The target is a bacterial protein-tyrosine-phosphatase.

Target sequence: MIKVLFVCMGNICRSPMAEAVFLKRVEEANLADRIVVDSAGTIDYHEGESAHGGTLRILKQNGIAYSGRSRPVVRADFETYDYMLAMDHSNLETLQRRQPAGSRARLALFMDYAENAPAREVPDPYYTGGFEEVYRLVELGARGLLATLRRDHQL

Starting minibinder sequence: QPPTQEELEDEKFMMELFMSYFRENGANDENATADTLIAEGEELRGKKFQGRSKARHRKLFESLKRQFQ

Predicted complex (target, then binder):
């Protein structure tokens, strides 16, 4: 079982979208019994909140359901997940600072998995909008990630 | 009640100010309080934060502080 955690700051915009989109691709590939997907935030500011309305709107427009609620990254996540994938460098720095000694979770930028991505980070739509561009980036990242996991784990 | 565009701009500014502070000083500086940094932000923005905006900034400060422990 391969376990993937998507991480942004608030866990209401970017990481819920990445979780939902990636899970949809995993299901379409008939890999839902091999890959576990979740998301979390680097802060607890939005804990318990549903995903942002902009995220839910874009997901609905693309036929993707999501009903998760914001939660912060906890220490146990570094023992549970094989991949902890940050939306931007600030998220990645926070994960690197918090990773316990001996944890083998792979910390990386989500967009490093996208082929020919126009950006290395997923921009935060919370303050400026742009949920459509976030979705396009997330789709590219999700496809690249699935291809990488299939190759690396013989799926 | 969703935040106004002005409230979002102020919150983004304050988040960056708090993050910069914690990156430089860590979370254990006993002289740094939410209200101290909020007052600095008010001066830099040329305005007073009132009501729900100030409350949101305090909540954000405490949340960020916890993530730097």
């Amino acid at each position: 079982m391969i376990k993937v955690l998507f991480v942004c700051m608030g866990n209401i915009c970017r990481s819920p979208m990445a979780e939902a989109v990636f899970l949809k691709r995993v299901e379409e590939a008939n890999l839902a019994d091999r890959i576990v997907v979740d998301s979390a935030g680097t802060i607890d500011y939005h804990e318990g909140e549903s995903a942002h309305g902009g995220t839910l709107r874009i997901l609905k427009q693309n036929g993707i359901a999501y009903s998760g609620r914001s939660r912060p990254v906890v220490r146990a996540d570094f023992e549970t997940y094989d991949y902890m994938l940050a939306m931007d460098h600030s998220n990645l720095e926070t994960l690197q600072r918090r990773q316990p000694a001996g944890s083998r979770a792979r910390l990386a930028l989500f967009m490093d998995y996208a082929e020919n991505a126009p950006a290395r980070e997923v921009p935060d739509p919370y303050y400026t909008g742009g949920f459509e561009e976030v979705y396009r980036l997330v789709e590219l990242g999700a496809r690249g990630l699935l291809a990488t996991l299939r190759r690396d784990h013989q799926l | 009640q969703p935040p106004t565009q002005e409230e979002l701009e102020d919150e983004k500014f304050m988040m960056e100010l708090f993050m910069s502070y914690f990156r430089e000083n860590g979370a254990n500086d006993e002289n740094a309080t939410a209200d101290t940094l909020i007052a600095e932000g008010e001066e830099l923005r040329g305005k007073k934060f009132q009501g729900r905006s100030k409350a949101r900034h305090r909540k954000l400060f405490e949340s960020l502080k916890r993530q730097f422990q």

Every structure and effect described here comes from computational prediction rather than measurement.

## Mutant 1: positions 19 and 67

How would you characterise the joint impact of the binder mutations Met19Lys and Gln67Phe on the bound state?

Prediction: The bound state is greatly stabilised relative to the starting design.

In helix 3, Gln67 lies against the target's Thr42 and Ile43 and makes hydrogen bonds with Thr42, Arg97 and Arg98. Phe67 gives up those bonds and rests against target Thr42, Ile43, Thr94 and Arg98, whose nonpolar portions plausibly suit an aromatic ring. In helix 1, Met19 grazes target Ser90, while Lys19 has no lasting contact.

Elsewhere, binder Glu11 gains a hydrogen bond to target Tyr127, binder Arg23 loses its links to target Ser90 and Glu93, and binder Leu64 leaves target Ile43. Neither mutation can be credited alone, and both are carried forward as the running best.

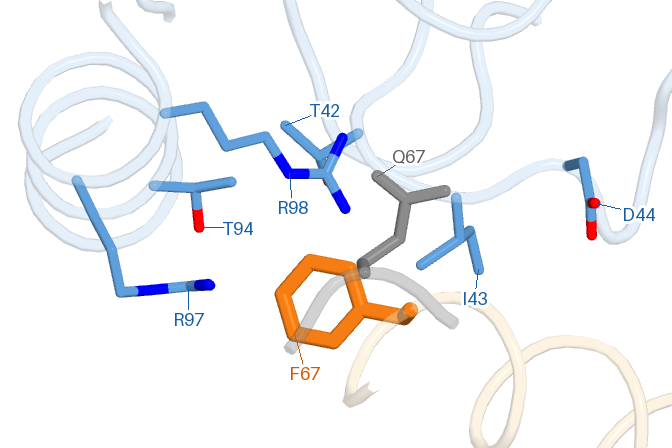
Gln67Phe beside target Thr42, Ile43, Thr94, Arg97 and Arg98, with the old side chain grey, the new one orange and target residues blue. Only one of the repeated predictions is pictured each time, with dashes for its possible hydrogen bonds; some don't hold up in repeat predictions, and the text doesn't count them.

## Mutant 2: position 12

Which label fits Lys12Arg: beneficial, detrimental or neutral?

Prediction: Beneficial, and Arg12 joins the running best.

At this helix 1 position, both lysine and arginine lie against the target's Tyr127, so the gain involves no new partner. Arginine keeps the positive charge but spreads it over a flat guanidinium group, which may sit more favourably against an aromatic ring.

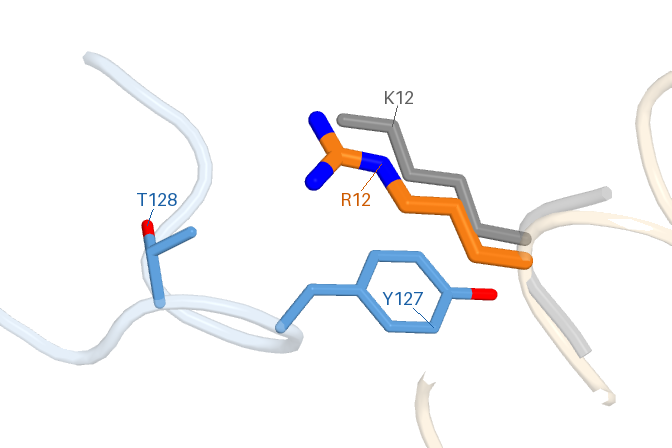
Lys12Arg beside target Tyr127 and Thr128.

## Mutant 3: positions 28 and 61

In brief, what is the binding consequence of Asn28Asp with Phe61Tyr?

Prediction: Essentially none, and neither mutation is kept.

The binder gains a negative charge at loop position 28 and a hydroxyl at position 61 in helix 3. Neither site holds a contact with the target before or after, which fits the lack of effect.

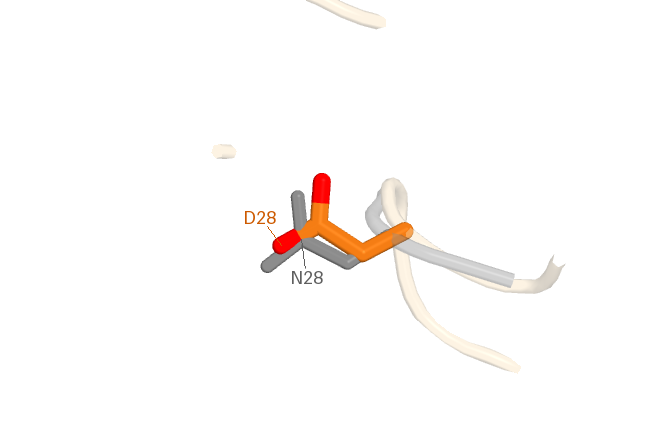
Asn28Asp, with no target residue near enough to draw.

## Mutant 4: position 20

After Ser20Glu, does the binder attach to the target better than the running best?

Prediction: No, it attaches less well, so Ser20 stays.

Neither serine nor the longer, charged glutamate engages the target steadily from this helix 1 site. Among several shifts elsewhere, binder Glu11 stops packing against target Tyr126, and binder Phe67 trades target Thr94 for Asp44. The cost appears to be indirect, and its cause is unclear.

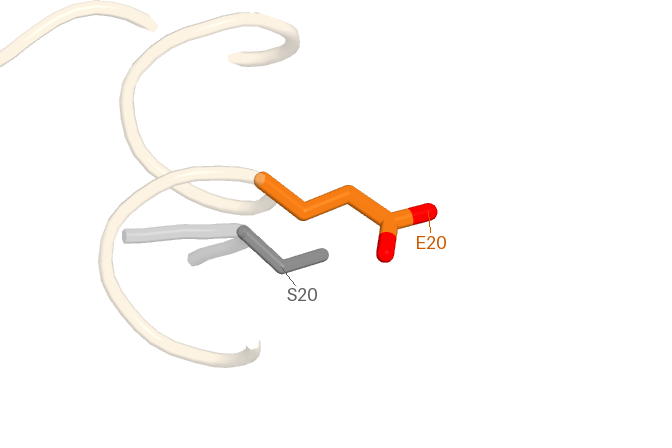
Ser20Glu, with no target residue within drawing range.

## Mutant 5: position 15

How does Met15Phe affect the bound state?

Prediction: The bound state is essentially unaltered, and Met15 is retained.

From helix 1, Met15 only brushes the target's Met9, Ile43 and Tyr127. The bulkier phenylalanine makes fuller contact with Met9, but binder Glu11 loses its hydrogen bond to target Tyr127. The nonpolar gain and the polar loss may roughly cancel.

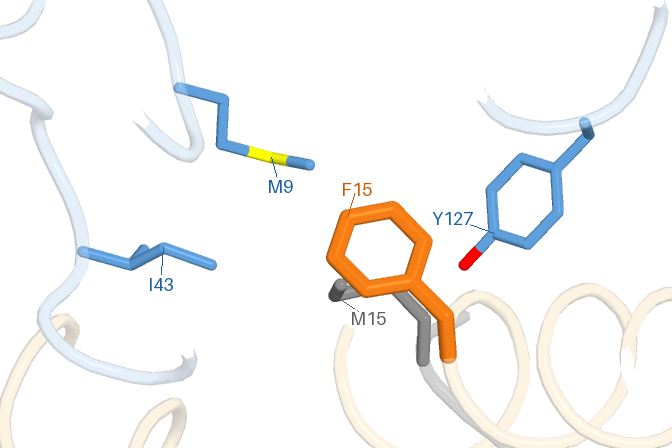
Met15Phe beside target Met9, Ile43 and Tyr127.

## Mutant 6: positions 5 and 15

Is Gln5Arg with Met15Phe beneficial, detrimental or neutral?

Prediction: Neutral, leaving the running best unchanged.

Early in helix 1, Gln5 skims the target's Tyr127, whereas Arg5 finds no regular partner. Phe15 again meets target Met9, and the bond from binder Glu11 to target Tyr127 again disappears. The resemblance to Met15Phe alone suggests that the light contact from Gln5 contributes little.

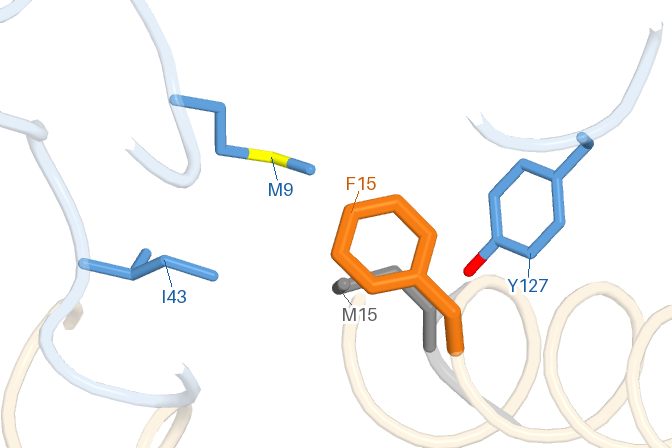
The Met15Phe mutation of this pair, with target Met9, Ile43 and Tyr127.

## Mutant 7: position 11

What does Glu11Pro do to binding?

Prediction: A steep decline, so Glu11 stays.

In helix 1, Glu11 hydrogen-bonds to the target's Tyr45, Tyr126 and Tyr127 and packs against the first two. Proline has no carboxylate to accept these bonds and tends to disrupt helices, so either property could be responsible. The mutant cannot be placed reliably on the target, leaving its contacts unknown.

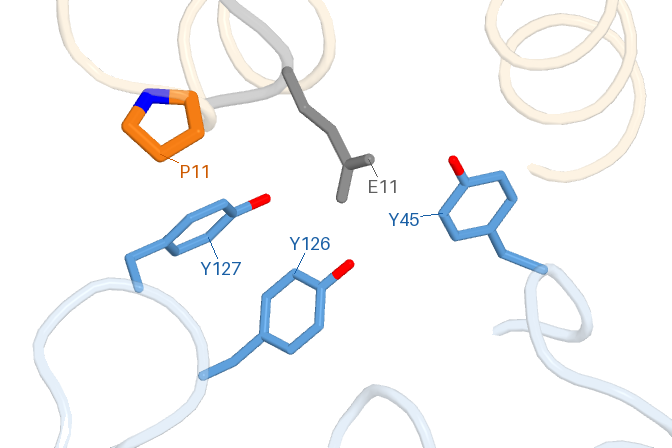
Glu11Pro overlaid on the earlier design's pose, with target Tyr45, Tyr126 and Tyr127.

## Mutant 8: positions 28 and 57

Could you say whether the binder attaches better after Asn28Asp and His57Leu?

Prediction: No, it attaches less well, and both mutations are dropped.

Neither loop position 28 nor position 57 in helix 3 keeps a target contact in either form, although binder Glu11 loses its packing against target Tyr126. Asn28Asp also appears in the neutral mutant 3, which casts suspicion on His57Leu without isolating it. The contacts offer no clear mechanism.

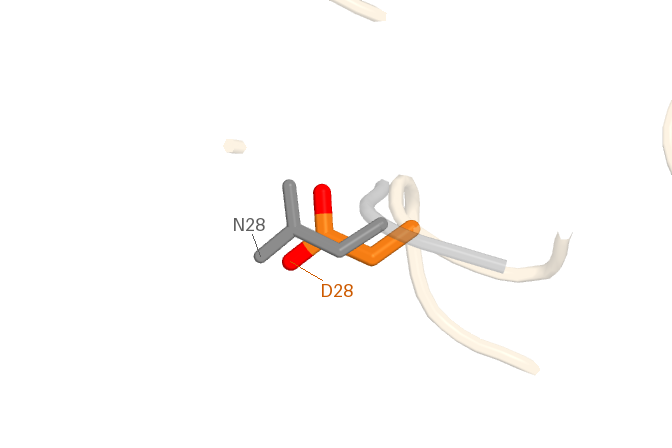
The Asn28Asp mutation of this pair, too far from the target for any of its residues to appear.

## Mutant 9: positions 2 and 27

What impact do Pro2Glu and Ala27Pro together have on the bound state?

Prediction: The bound state is destabilised, and the running best stands.

Both sites lie in binder loops, without sustained target contact before or after. Even so, binder Phe67 leaves target Thr42 and Thr94 for Asp44, and binder Glu11 stops packing against target Tyr126, while binder Met15 and Leu64 gain contacts. Removing one proline and adding another changes backbone flexibility, which might alter how the helices sit.

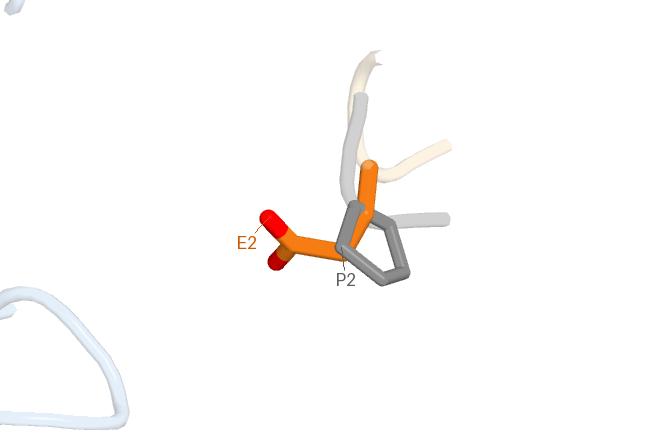
Pro2Glu, with no target residue close enough to show.

## Mutant 10: positions 8 and 11

Would you label Leu8Tyr with Glu11Val beneficial, detrimental or neutral?

Prediction: Strongly detrimental, so neither is adopted.

In the running best, Leu8 nestles against the target's Tyr126 and Tyr127, one turn of helix 1 from Glu11. Tyrosine adds bulk there, while valine cannot reproduce the glutamate's hydrogen bonds. No dependable bound arrangement emerges, and the two effects cannot be separated.

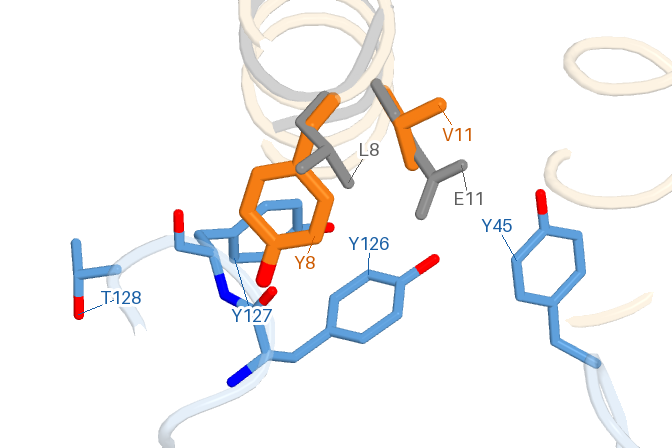
Leu8Tyr and Glu11Val overlaid on the earlier design's pose, with target Tyr45, Tyr126, Tyr127 and Thr128.

## Mutant 11: position 12

How would you sum up the binding consequence of Arg12Met?

Prediction: A large decline, and Arg12 remains.

Methionine lies against the target's Tyr127 as arginine does, so the contacts alone do not explain the drop. It is long but uncharged, which suggests that positive charge matters here, perhaps through attraction to the face of the tyrosine ring.

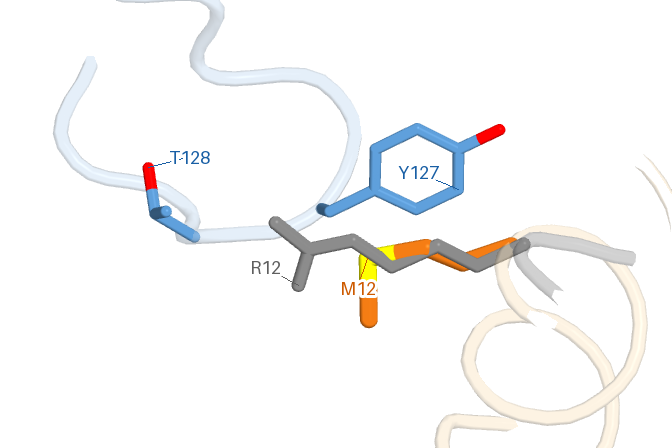
Arg12Met beside target Tyr127 and Thr128.

## Mutant 12: positions 56 and 60

With Arg56Lys and Leu60Met, does the binder hold the target better than before?

Prediction: No, it holds less well, and the pair is set aside.

In helix 3, Arg56 hydrogen-bonds to the target's Tyr126, whereas the shorter lysine merely grazes target Tyr45. Met60 preserves the packing of Leu60 against Tyr45. Binder Glu11 also loses its hold on Tyr45 and its bond to target Tyr127. Two conservative mutations thus seem to loosen the network around these tyrosines, though their shares are unknown.

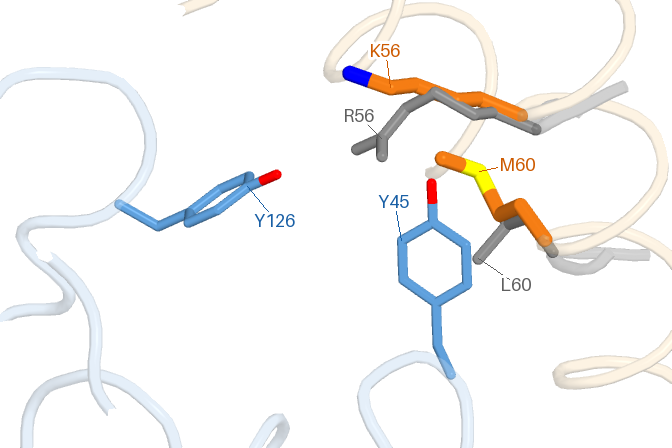
Arg56Lys and Leu60Met beside target Tyr45 and Tyr126.

## Mutant 13: positions 15 and 67

How would you characterise the bound state after Met15Phe and Phe67Val?

Prediction: It is greatly destabilised, and neither mutation is kept.

Phe67 spans the target's Thr42, Ile43 and Thr94. Valine covers only Ile43, though it adds a backbone hydrogen bond to target Arg97. Binder Ser63 loses its bond to the backbone of target Tyr45, and binder Glu11 its packing against target Tyr126. Phe15 again meets target Met9 and is neutral alone, so the likelier cause is that valine is too small for the patch.

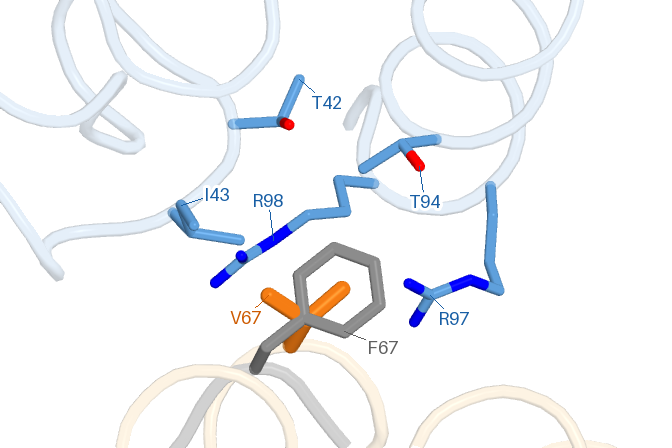
Phe67Val beside target Thr42, Ile43, Thr94, Arg97 and Arg98.

## Mutant 14: position 43

Does the binder mutation Glu43Arg count as beneficial, detrimental or neutral?

Prediction: Neutral, and it is not carried forward.

This position lies in helix 2, where neither side chain makes a persistent contact with the target. That probably explains why even a reversal of charge is tolerated.

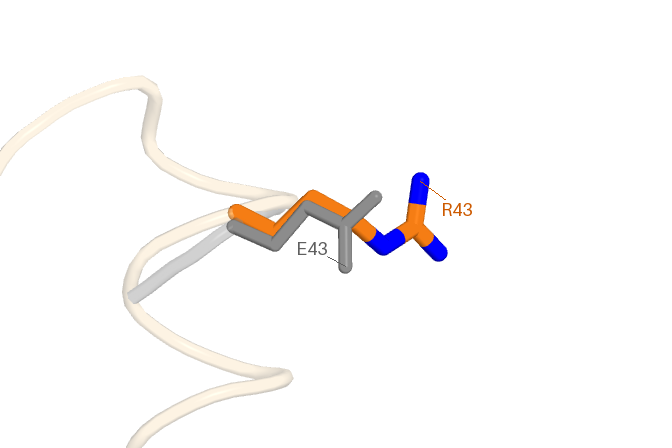
Binder Glu43Arg, with no target residue near enough to include.

## Mutant 15: positions 11 and 15

Put briefly, what happens to binding with Glu11Trp and Met15Trp?

Prediction: A sharp decline, and both are discarded.

Two large rings in helix 1 replace the glutamate that bonds to the target's tyrosines and the methionine that brushes target Met9. Lost hydrogen bonds and crowding are both plausible causes, but the mutant's placement is too uncertain to tell.

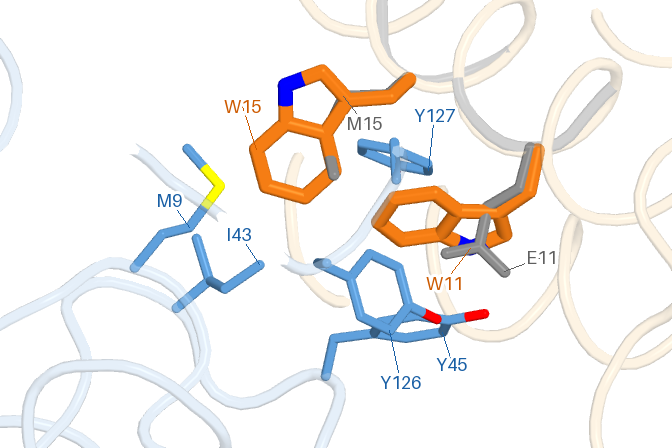
Glu11Trp and Met15Trp overlaid on the earlier design's pose, with target Met9, Ile43, Tyr45, Tyr126 and Tyr127.

## Mutant 16: position 12

Does Arg12Asn make the binder attach better than the running best?

Prediction: No, it attaches far less well, so arginine stays.

Asparagine still meets the target's Tyr127, but binder Leu8 loses its packing against that ring, and binder Glu11 its packing against target Tyr126. A short polar residue thus fares poorly, as the long nonpolar methionine does, supporting the inference that this site favours a positive charge.

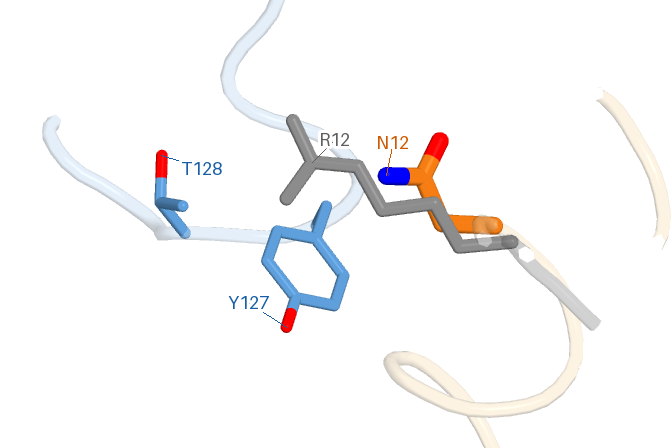
Arg12Asn beside target Tyr127 and Thr128.

## Mutant 17: position 11

What is the impact of Glu11Leu on the bound state?

Prediction: The bound state is strongly destabilised, and Glu11 is retained.

Leucine only skims the target's Tyr45, Tyr126 and Tyr127, and new packing between binder Met15 and Tyr127 does not compensate. Because leucine suits helices and is near glutamate in size, the missing carboxylate is the likely cause. The proline, valine and tryptophan mutants share that loss.

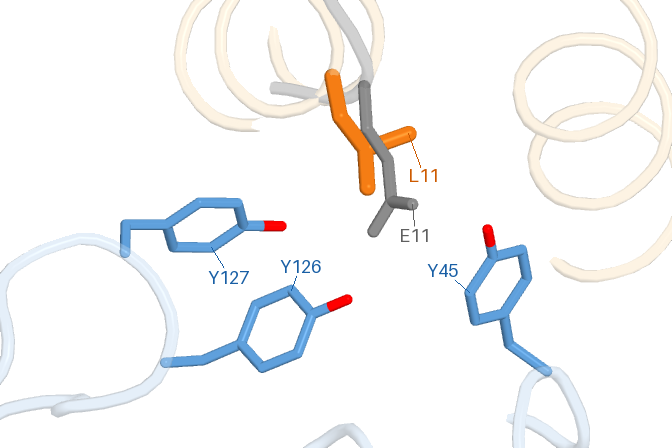
Glu11Leu beside target Tyr45, Tyr126 and Tyr127.

## Mutant 18: positions 8 and 19

Which describes Leu8Trp with Lys19Glu: beneficial, detrimental or neutral?

Prediction: Highly detrimental, so the running best is unchanged.

Where Leu8 reaches both Tyr126 and Tyr127 of the target, tryptophan keeps only Tyr126, and binder Glu11 loses its bond to Tyr127. Position 19 reverses charge but grazes target Met9 either way. The large ring may fit poorly, although a cost from the charge reversal cannot be excluded.

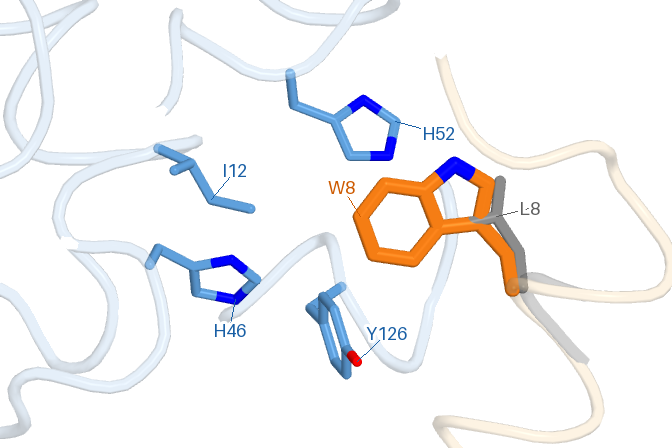
Leu8Trp with the old binder overlaid on the new pose, beside target Ile12, His46, His52 and Tyr126.

## Mutant 19: position 8

In short, what is the binding consequence of Leu8Ile?

Prediction: A large decline, and Leu8 stays.

Isoleucine keeps leucine's contact with the target's Tyr127 but loses Tyr126, and the hydrogen bond from binder Glu11 to Tyr127 disappears. The two side chains are equal in size and similarly nonpolar, differing in where they branch, so this site appears sensitive to shape.

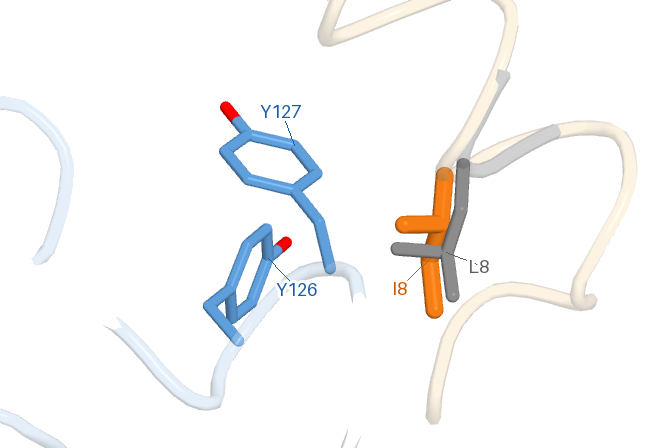
Leu8Ile beside target Tyr126 and Tyr127.

## What this target wants from a binder

The best design overall carries Lys12Arg, Met19Lys and Gln67Phe, and is predicted to bind far better than the starting design.

Final sequence: QPPTQEELEDERFMMELFKSYFRENGANDENATADTLIAEGEELRGKKFQGRSKARHRKLFESLKRFFQ

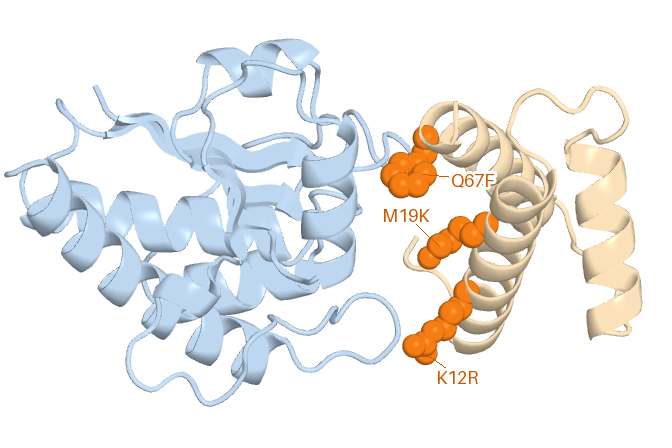
The whole final complex, with the target pale blue, the binder pale orange and the side chains that differ from the start as orange spheres.

The predictions favour a binder that engages the target's Tyr45, Tyr126 and Tyr127 from two helices. In helix 1, they favour glutamate at position 11 to hydrogen-bond with these tyrosines, leucine at 8 to span Tyr126 and Tyr127, and a positive side chain at 12 against Tyr127, with arginine ahead of lysine.

In helix 3, the favoured design has Arg56 bonding to target Tyr126, Leu60 against target Tyr45, and an aromatic ring at 67 across target Thr42, Ile43 and Thr94. Binder Lys59 and Ser63 add hydrogen bonds to the target loop bearing Asp44 and Tyr45, and binder Arg66 forms a salt bridge with Asp44, though no mutant tests these three. The separate contribution of binder Lys19 is also unknown.

The predictions disfavour nonpolar replacements at 11, uncharged residues at 12, altered branching at 8, and the pairing of Lys56 with Met60. Double mutants also argue against large rings at 8 and a small side chain at 67. Mutations at sites without target contact bring no predicted gain here, and several such mutants come with a cost.